The target is a barstar (barnase inhibitor) domain-containing protein from Rheinheimera.

Target sequence: MTDQHNNGSVLLQYIAAPSDAICLAKDGMLIKQTILASLQRHFSFPDYFGENLDAAYDLLLDIVDTLTEPTVWRFCTGSQVTTDYDALANWQQLMQDVMQYAQSKGIKLQVELFIEP

Starting nanobody (VHH), numbered sequentially along the chain: DVQLQESGGGSVQAGGSLTLSCTASGLFILLDTLGWYRQAPGKERELIATIDFLLKTTYKDSVQGRFIITRDNTGDNTKSTVTLQMNRLKPEDTAVYYCNTRNPSTGEETWGQGTRVTVSS

In silico complex, binder last:
Amino acid sequence: MTDQHNNGSVLLQYIAAPSDAICLAKDGMLIKQTILASLQRHFSFPDYFGENLDAAYDLLLDIVDTLTEPTVWRFCTGSQVTTDYDALANWQQLMQDVMQYAQSKGIKLQVELFIEP
Amino acid sequence: DVQLQESGGGSVQAGGSLTLSCTASGLFILLDTLGWYRQAPGKERELIATIDFLLKTTYKDSVQGRFIITRDNTGDNTKSTVTLQMNRLKPEDTAVYYCNTRNPSTGEETWGQGTRVTVSS
């Protein structure tokens, strides 16, 4: 097996999400607020979380520092959602930055995004 | 850095079909909106179809129902292939067809070099 580096790409999956995937949408909307709320809920961010992407990044790095084995974080868009593309692009960049941090620490982290038809 | 390669153009008689293909590659290409434009002689370039990464499509009215845009992210997630199936072609579909990507966050666009489609009566 080659030791090919993860270049920080989110893996897109055009199939139904696993039941434990982290849904980025709520009430038919995929926006910055729903993304941040989903991260806070799933990763148990503290109540003082500032609800911005820089704060999310710092907290996700703390979580990466706890990882002891190859890990996959799975997200989904949900079906039939109205999407703020800026918000989703910012989420993608956040995930890529977190994966790059993990790689720099020798921690194998992959992020997948499931896009239901 | 996005790179585009089109193929599939050619000549066909009216009523015929052609399939255009475009392979797009680049670091953030997976979230880009992919599209096809065309430019007939003496006309402005016009948008004919788009498909985003959520597979939501748009079509210019004059091609709705005749053209089908599809998208496939094969292999390593740094590439997308977009296909335009063109059915029931008419002489007015004669044009150079261009593949295009648009970053939905920044609006930055990349264009292919174009592929010629000629529909004879």

All structures and binding effects described here are computed, not measured.

## Candidate 1: positions 31 and 55

Modeling suggests that, on changing leucine 31 to phenylalanine in CDR1 and leucine 55 to glycine in CDR2, the binder loses affinity for the target. Neither this variant nor the starting design can be placed reliably on the target, so contacts cannot explain the loss. The starting design remains the incumbent.

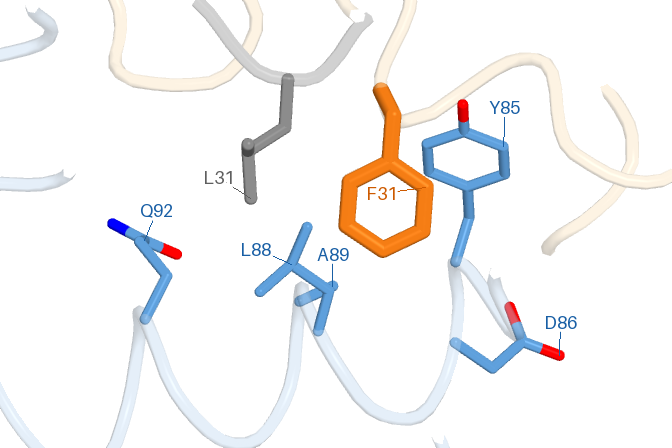
Leucine 31 to phenylalanine, with the old side chain in gray, the new one in orange, and target residues including Tyr85, Leu88 and Gln92 in blue. Only one of the repeated predictions is pictured each time, with dashes for its possible hydrogen bonds; the text goes by what most predictions agree on, which may be fewer bonds.

## Candidate 2: position 31

Leucine 31 to phenylalanine alone leaves the nanobody about as good a binder in the prediction. Its placement is still uncertain, and the substitution is not kept. The comparison suggests that Gly55 contributes to the loss in candidate 1.

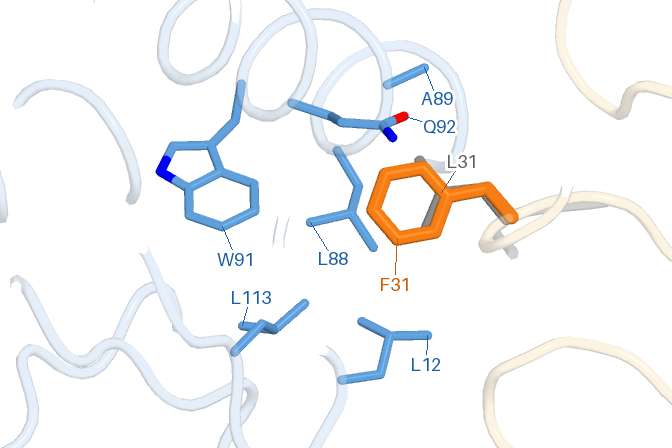
Leucine 31 to phenylalanine, shown with target Leu88, Ala89, Trp91 and Gln92.

## Candidate 3: position 105

Binding-wise, the serine 105 to phenylalanine variant is predicted to be impaired. A large aromatic ring replaces a small polar group in CDR3, but neither version yields a dependable complex from which to read a cause. Ser105 stays.

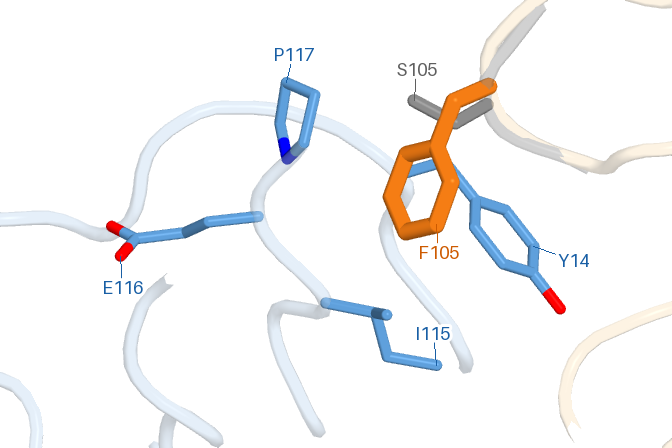
Serine 105 to phenylalanine, with the old binder laid onto the new pose beside target Tyr14, Ile115 and Glu116.

## Candidate 4: positions 30 and 53

With leucine 30 to lysine in CDR1 and phenylalanine 53 to threonine in CDR2, the computed affinity moves downward. Both substitutions trade a hydrophobic side chain for a more polar one, which may remove useful nonpolar surface. The binding mode is unresolved before and after, and the pair is dropped.

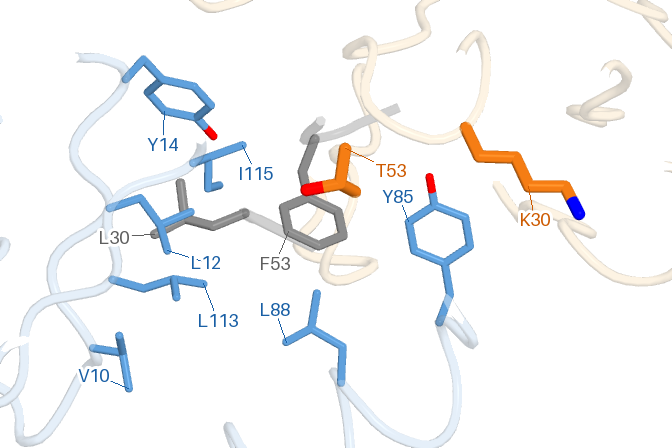
Leucine 30 to lysine and phenylalanine 53 to threonine, shown with target Leu12, Tyr14, Tyr85 and Leu88.

## Candidate 5: position 28

Predicted binding after changing phenylalanine 28 to leucine: about the same. The incumbent's Phe28, in CDR1, has no trustworthy placement against the target, and Leu28 makes no consistent contact with it. The smaller hydrophobic side chain offers no evident advantage, so Phe28 stays.

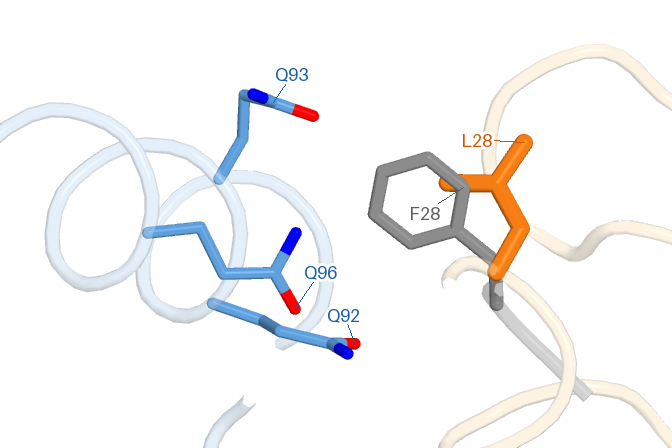
Phenylalanine 28 to leucine, shown with target Gln92, Gln93 and Gln96.

## Candidate 6: positions 28 and 55

Modeling suggests that, with phenylalanine 28 to glutamine and leucine 55 to phenylalanine, the binder loses affinity. CDR1 gives up a ring while CDR2 gains one. Neither design settles on the target, so the cause stays open, and the incumbent stands.

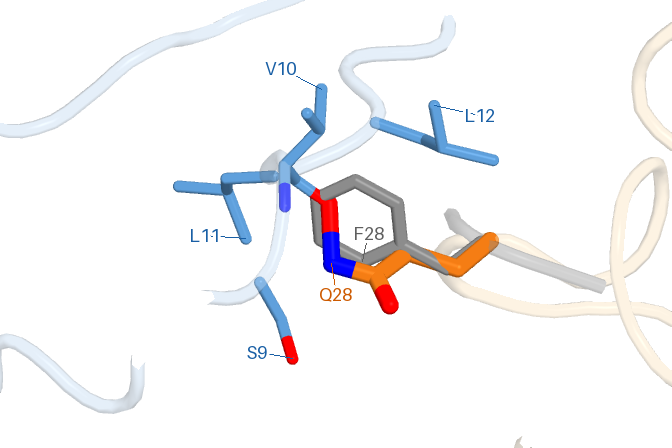
Phenylalanine 28 to glutamine, with the old binder laid onto the new pose beside target Ser9, Val10, Leu11 and Leu12.

## Candidate 7: positions 54 and 55

Changing leucine 54 to isoleucine and leucine 55 to isoleucine leaves a weaker predicted binder. Isoleucine is similarly hydrophobic but branches closer to the backbone, which could constrain the CDR2 turn. No reliable complex is available to check that idea, and both leucines are retained.

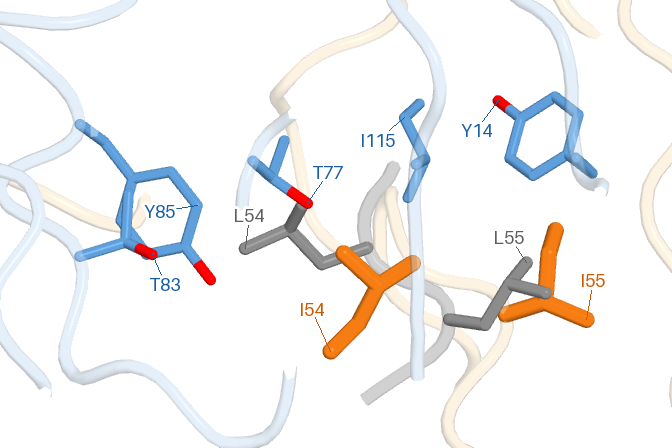
Leucines 54 and 55 to isoleucine, shown with target Tyr14, Thr77, Tyr85 and Ile115.

## Candidate 8: positions 54 and 105

The variant combining leucine 54 to phenylalanine with serine 105 to aspartate is greatly improved in predicted binding. Where the incumbent has no clear binding mode, this design has a defined interface. In CDR2, Phe54 rests against target Thr77, Val81, Tyr85 and Ile115, a largely nonpolar patch that plausibly suits a broad ring.

In CDR3, Asp105 lies against target Tyr85 and hydrogen bonds to the backbone of Tyr85 and Asp86. These residues begin a helix, where exposed backbone NH groups typically welcome a carboxylate, and this may outweigh the like charge of nearby target Asp84. The substitutions arrive together, so neither can take the credit alone. Both carry forward in the new incumbent.

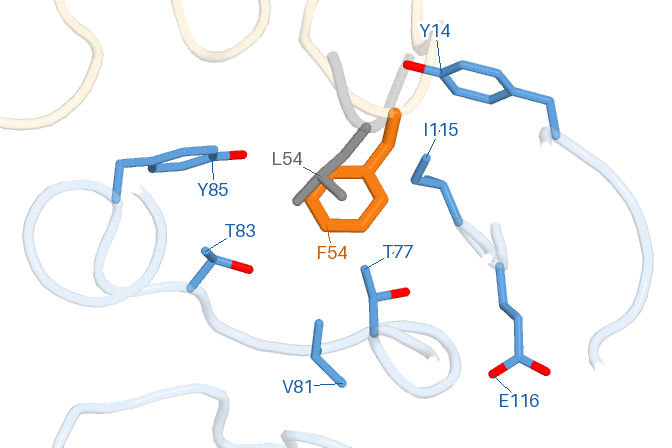
Leucine 54 to phenylalanine, shown with target Thr77, Val81, Tyr85 and Ile115.

## Candidate 9: position 54

Under phenylalanine 54 to tyrosine, the modeled affinity hardly moves. The ring still meets target Thr77, Tyr85 and Ile115, losing its contact with Val81 and gaining a hydrogen bond to Thr83. The exchange appears roughly even, suggesting that this site accepts either ring. The incumbent keeps Phe54.

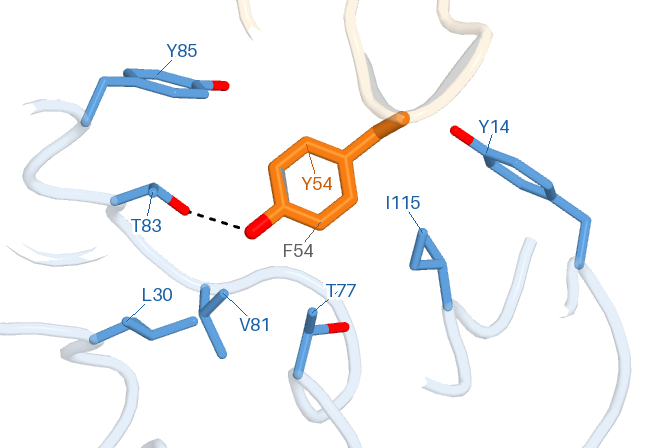
Phenylalanine 54 to tyrosine, shown with target Thr77, Val81, Thr83, Tyr85 and Ile115.

## Candidate 10: position 53

Predicted binding after changing phenylalanine 53 to histidine: sharply reduced. In the incumbent, this CDR2 residue nestles against target Tyr85, Leu88 and Ile115, while its backbone hydrogen bonds to target Tyr14. With histidine, the binder no longer docks convincingly. A smaller, more polar ring probably matches this hydrophobic surface poorly, and Phe53 stays.

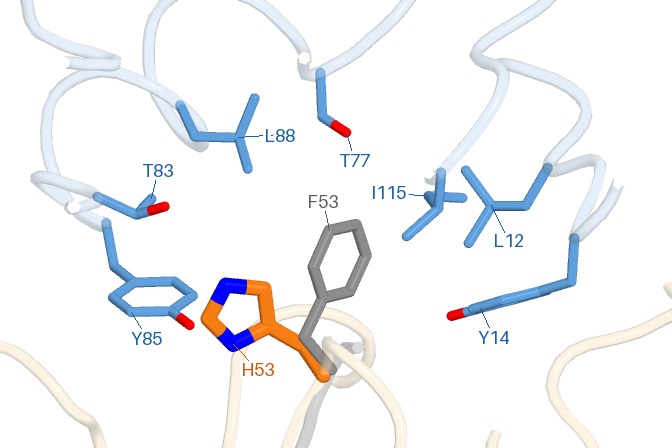
Phenylalanine 53 to histidine, with the variant laid onto the earlier design's pose beside target Tyr14, Tyr85, Leu88 and Ile115.

## Candidate 11: positions 54 and 105

Modeling suggests that, with phenylalanine 54 to valine and aspartate 105 to leucine, the binder loses much of its affinity. The defined binding mode disappears too. Valine is likely too short to span the ring's patch between target Val81 and Ile115, and a leucine side chain cannot hydrogen bond to the backbone of target Tyr85 and Asp86. Either loss could be responsible, and neither substitution is kept.

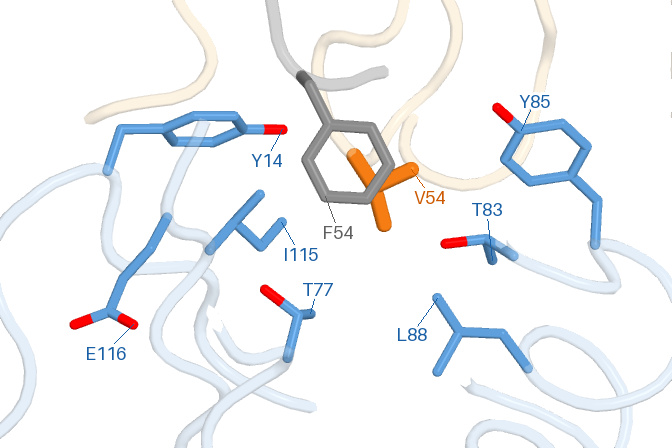
Phenylalanine 54 to valine, shown with target Thr77, Thr83, Tyr85 and Ile115.

## Candidate 12: position 53

Phenylalanine 53 to proline leaves a far weaker predicted binder, whose position on the target is uncertain. Proline removes the aromatic ring that meets target Tyr85, Leu88 and Ile115. It also restricts the backbone and lacks an amide hydrogen, which may disrupt the hydrogen bond to target Tyr14. The incumbent is unchanged.

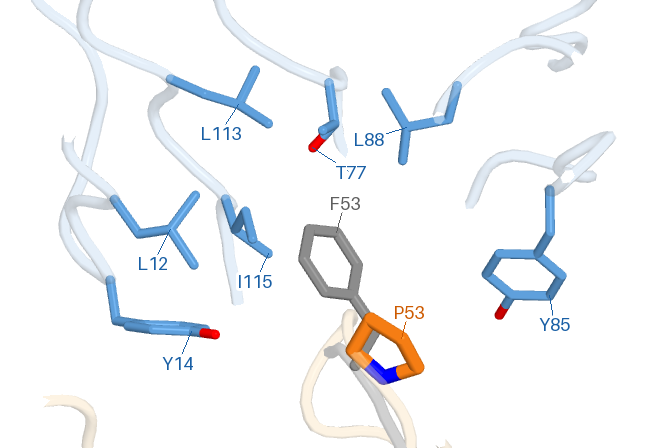
Phenylalanine 53 to proline, shown with target Tyr14, Tyr85, Leu88 and Ile115.

## Candidate 13: positions 31 and 54

Binding-wise, the variant with leucine 31 to proline and phenylalanine 54 to proline is predicted to be severely impaired. The incumbent's Leu31 touches target Leu88 and Ala89 on the helix, and its Phe54 covers the patch around target Val81 and Tyr85. The variant has no dependable docking arrangement. Lost hydrophobic surface or distortion of either loop could account for this, and the pair is discarded.

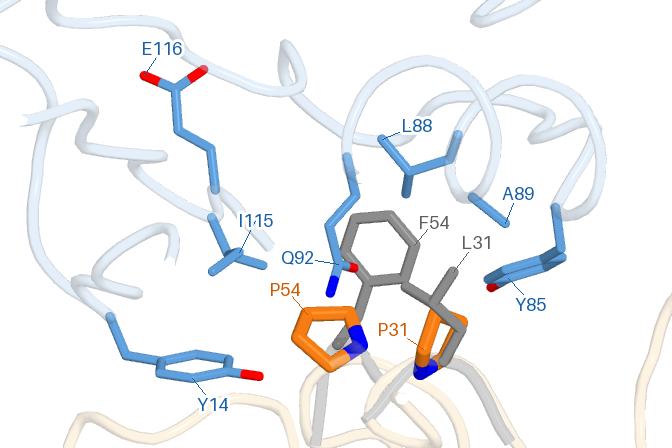
Leucine 31 and phenylalanine 54 to proline, with the variant laid onto the earlier design's pose beside target Tyr85, Leu88, Ala89 and Ile115.

## Candidate 14: position 32

Under aspartate 32 to valine, the computed affinity moves upward. Neither side chain at this CDR1 position touches the target consistently, so direct contacts do not explain the gain. Valine might favor a useful loop shape, or removing a negative charge might ease the approach to an acidic target. Val32 joins Phe54 and Asp105 in the new incumbent.

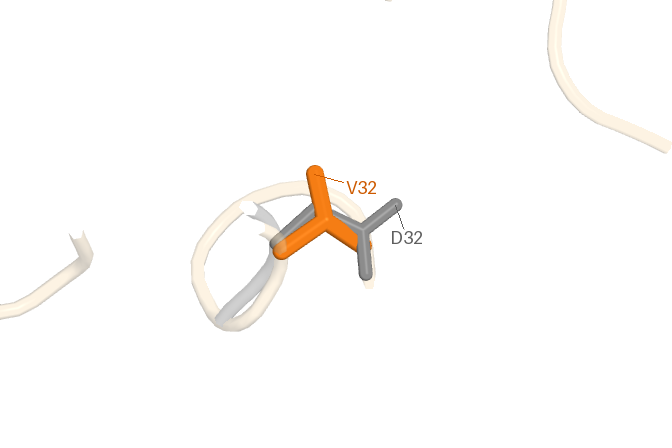
Aspartate 32 to valine, with no target residue close enough to be drawn.

## Candidate 15: position 55

Predicted binding after changing leucine 55 to tyrosine: greatly reduced. Leu55 in CDR2 leans on target Tyr14, whereas the variant cannot be positioned with any certainty. The larger ring may fit poorly there. Glycine, phenylalanine and isoleucine at this position also appear in losing candidates, although always alongside another substitution. Leu55 stays.

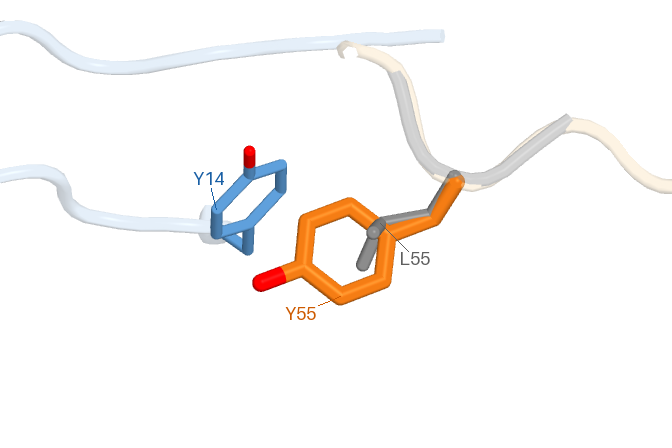
Leucine 55 to tyrosine, with the variant laid onto the earlier design's pose beside target Tyr14.

## Candidate 16: position 31

Leucine 31 to phenylalanine, made on the current incumbent, leaves a stronger predicted binder. Phe31 keeps leucine's contacts with target Leu88 and Ala89 and extends along the helix to Tyr85 and Gln92. Other contacts shift as well. Binder Phe28 leaves target Gln92 and Gln93 for Tyr85. In the binder's framework, Asn73 now rests against target Leu12 instead of Tyr14, and Asn77 gains a hydrogen bond to target Gln92.

The same substitution is neutral in candidate 2, so the larger ring probably helps only once the rest of the binder holds it against the helix. This variant becomes the incumbent.

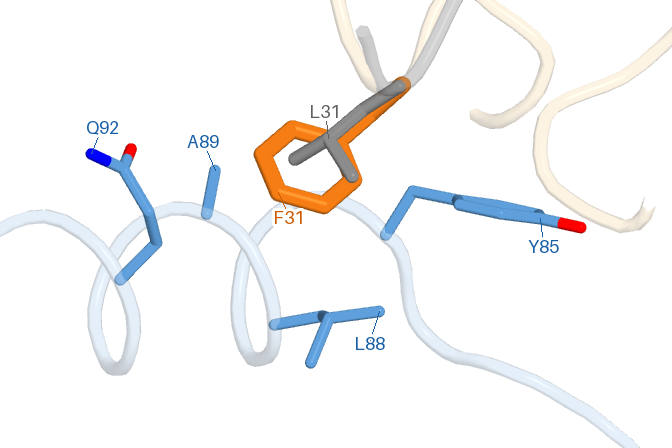
Leucine 31 to phenylalanine, shown with target Tyr85, Leu88, Ala89 and Gln92.

## Candidate 17: position 105

Binding-wise, the aspartate 105 to arginine variant is predicted to be severely impaired. Arg105 touches target Asp86 and forms a salt bridge with it, and the like-charge pairing with target Asp84 is gone. However, the contact with target Tyr85 and the hydrogen bonds to the backbone of Tyr85 and Asp86 are lost. A close fit to the start of the helix seems to matter more than complementing the nearby charges. Asp105 is retained.

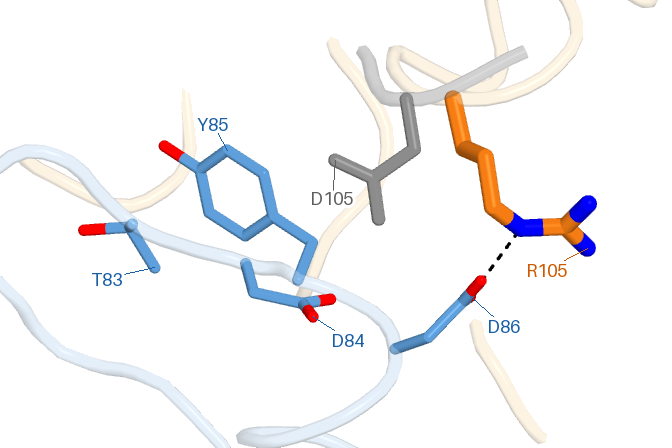
Aspartate 105 to arginine, shown with target Thr83, Asp84, Tyr85 and Asp86.

## The resulting design

The best design overall is candidate 16, which is predicted to bind far better than the start and has a confidently modeled interface. It carries leucine 31 to phenylalanine, aspartate 32 to valine, leucine 54 to phenylalanine and serine 105 to aspartate.

Final sequence: DVQLQESGGGSVQAGGSLTLSCTASGLFILFVTLGWYRQAPGKERELIATIDFFLKTTYKDSVQGRFIITRDNTGDNTKSTVTLQMNRLKPEDTAVYYCNTRNPDTGEETWGQGTRVTVSS

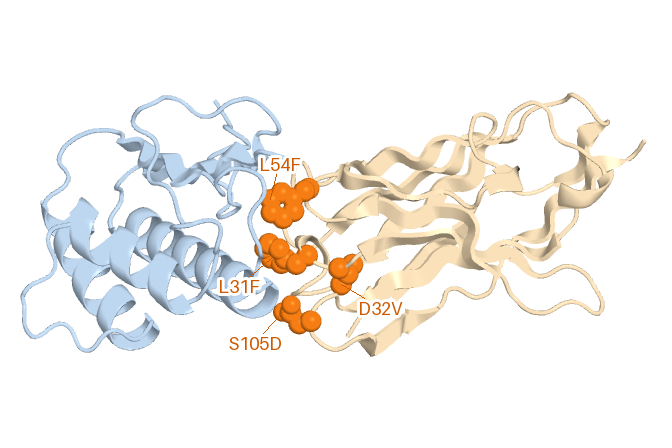
The whole final complex, with the target in pale blue, the binder in pale orange, and side chains that differ from the start as orange spheres.

## What the target favors

The predictions favor aromatic side chains gathered around target Tyr85. Binder Phe31 lies along the helix, Phe53 reaches target Leu88 and Ile115, and phenylalanine or tyrosine at 54 covers the patch by target Thr77. At binder position 105 they favor aspartate, which hydrogen bonds to the backbone where the helix begins. Valine is preferred to aspartate at 32, for reasons the contacts do not reveal.

Around this core, binder Phe28 and Pro104 also touch target Tyr85, binder Leu30 meets target Leu12, and binder Leu55 meets target Tyr14. The framework adds hydrogen bonds, from Asn73 to target Tyr14 and from Asn77 to target Gln92 and the Val10 backbone.

The predictions argue against histidine or proline at 53, tyrosine at 55, and phenylalanine or arginine at 105, even though arginine offers a salt bridge. Proline at 31, leucine at 105, and valine, isoleucine or proline at 54 also look unfavorable, but that evidence comes only from paired substitutions.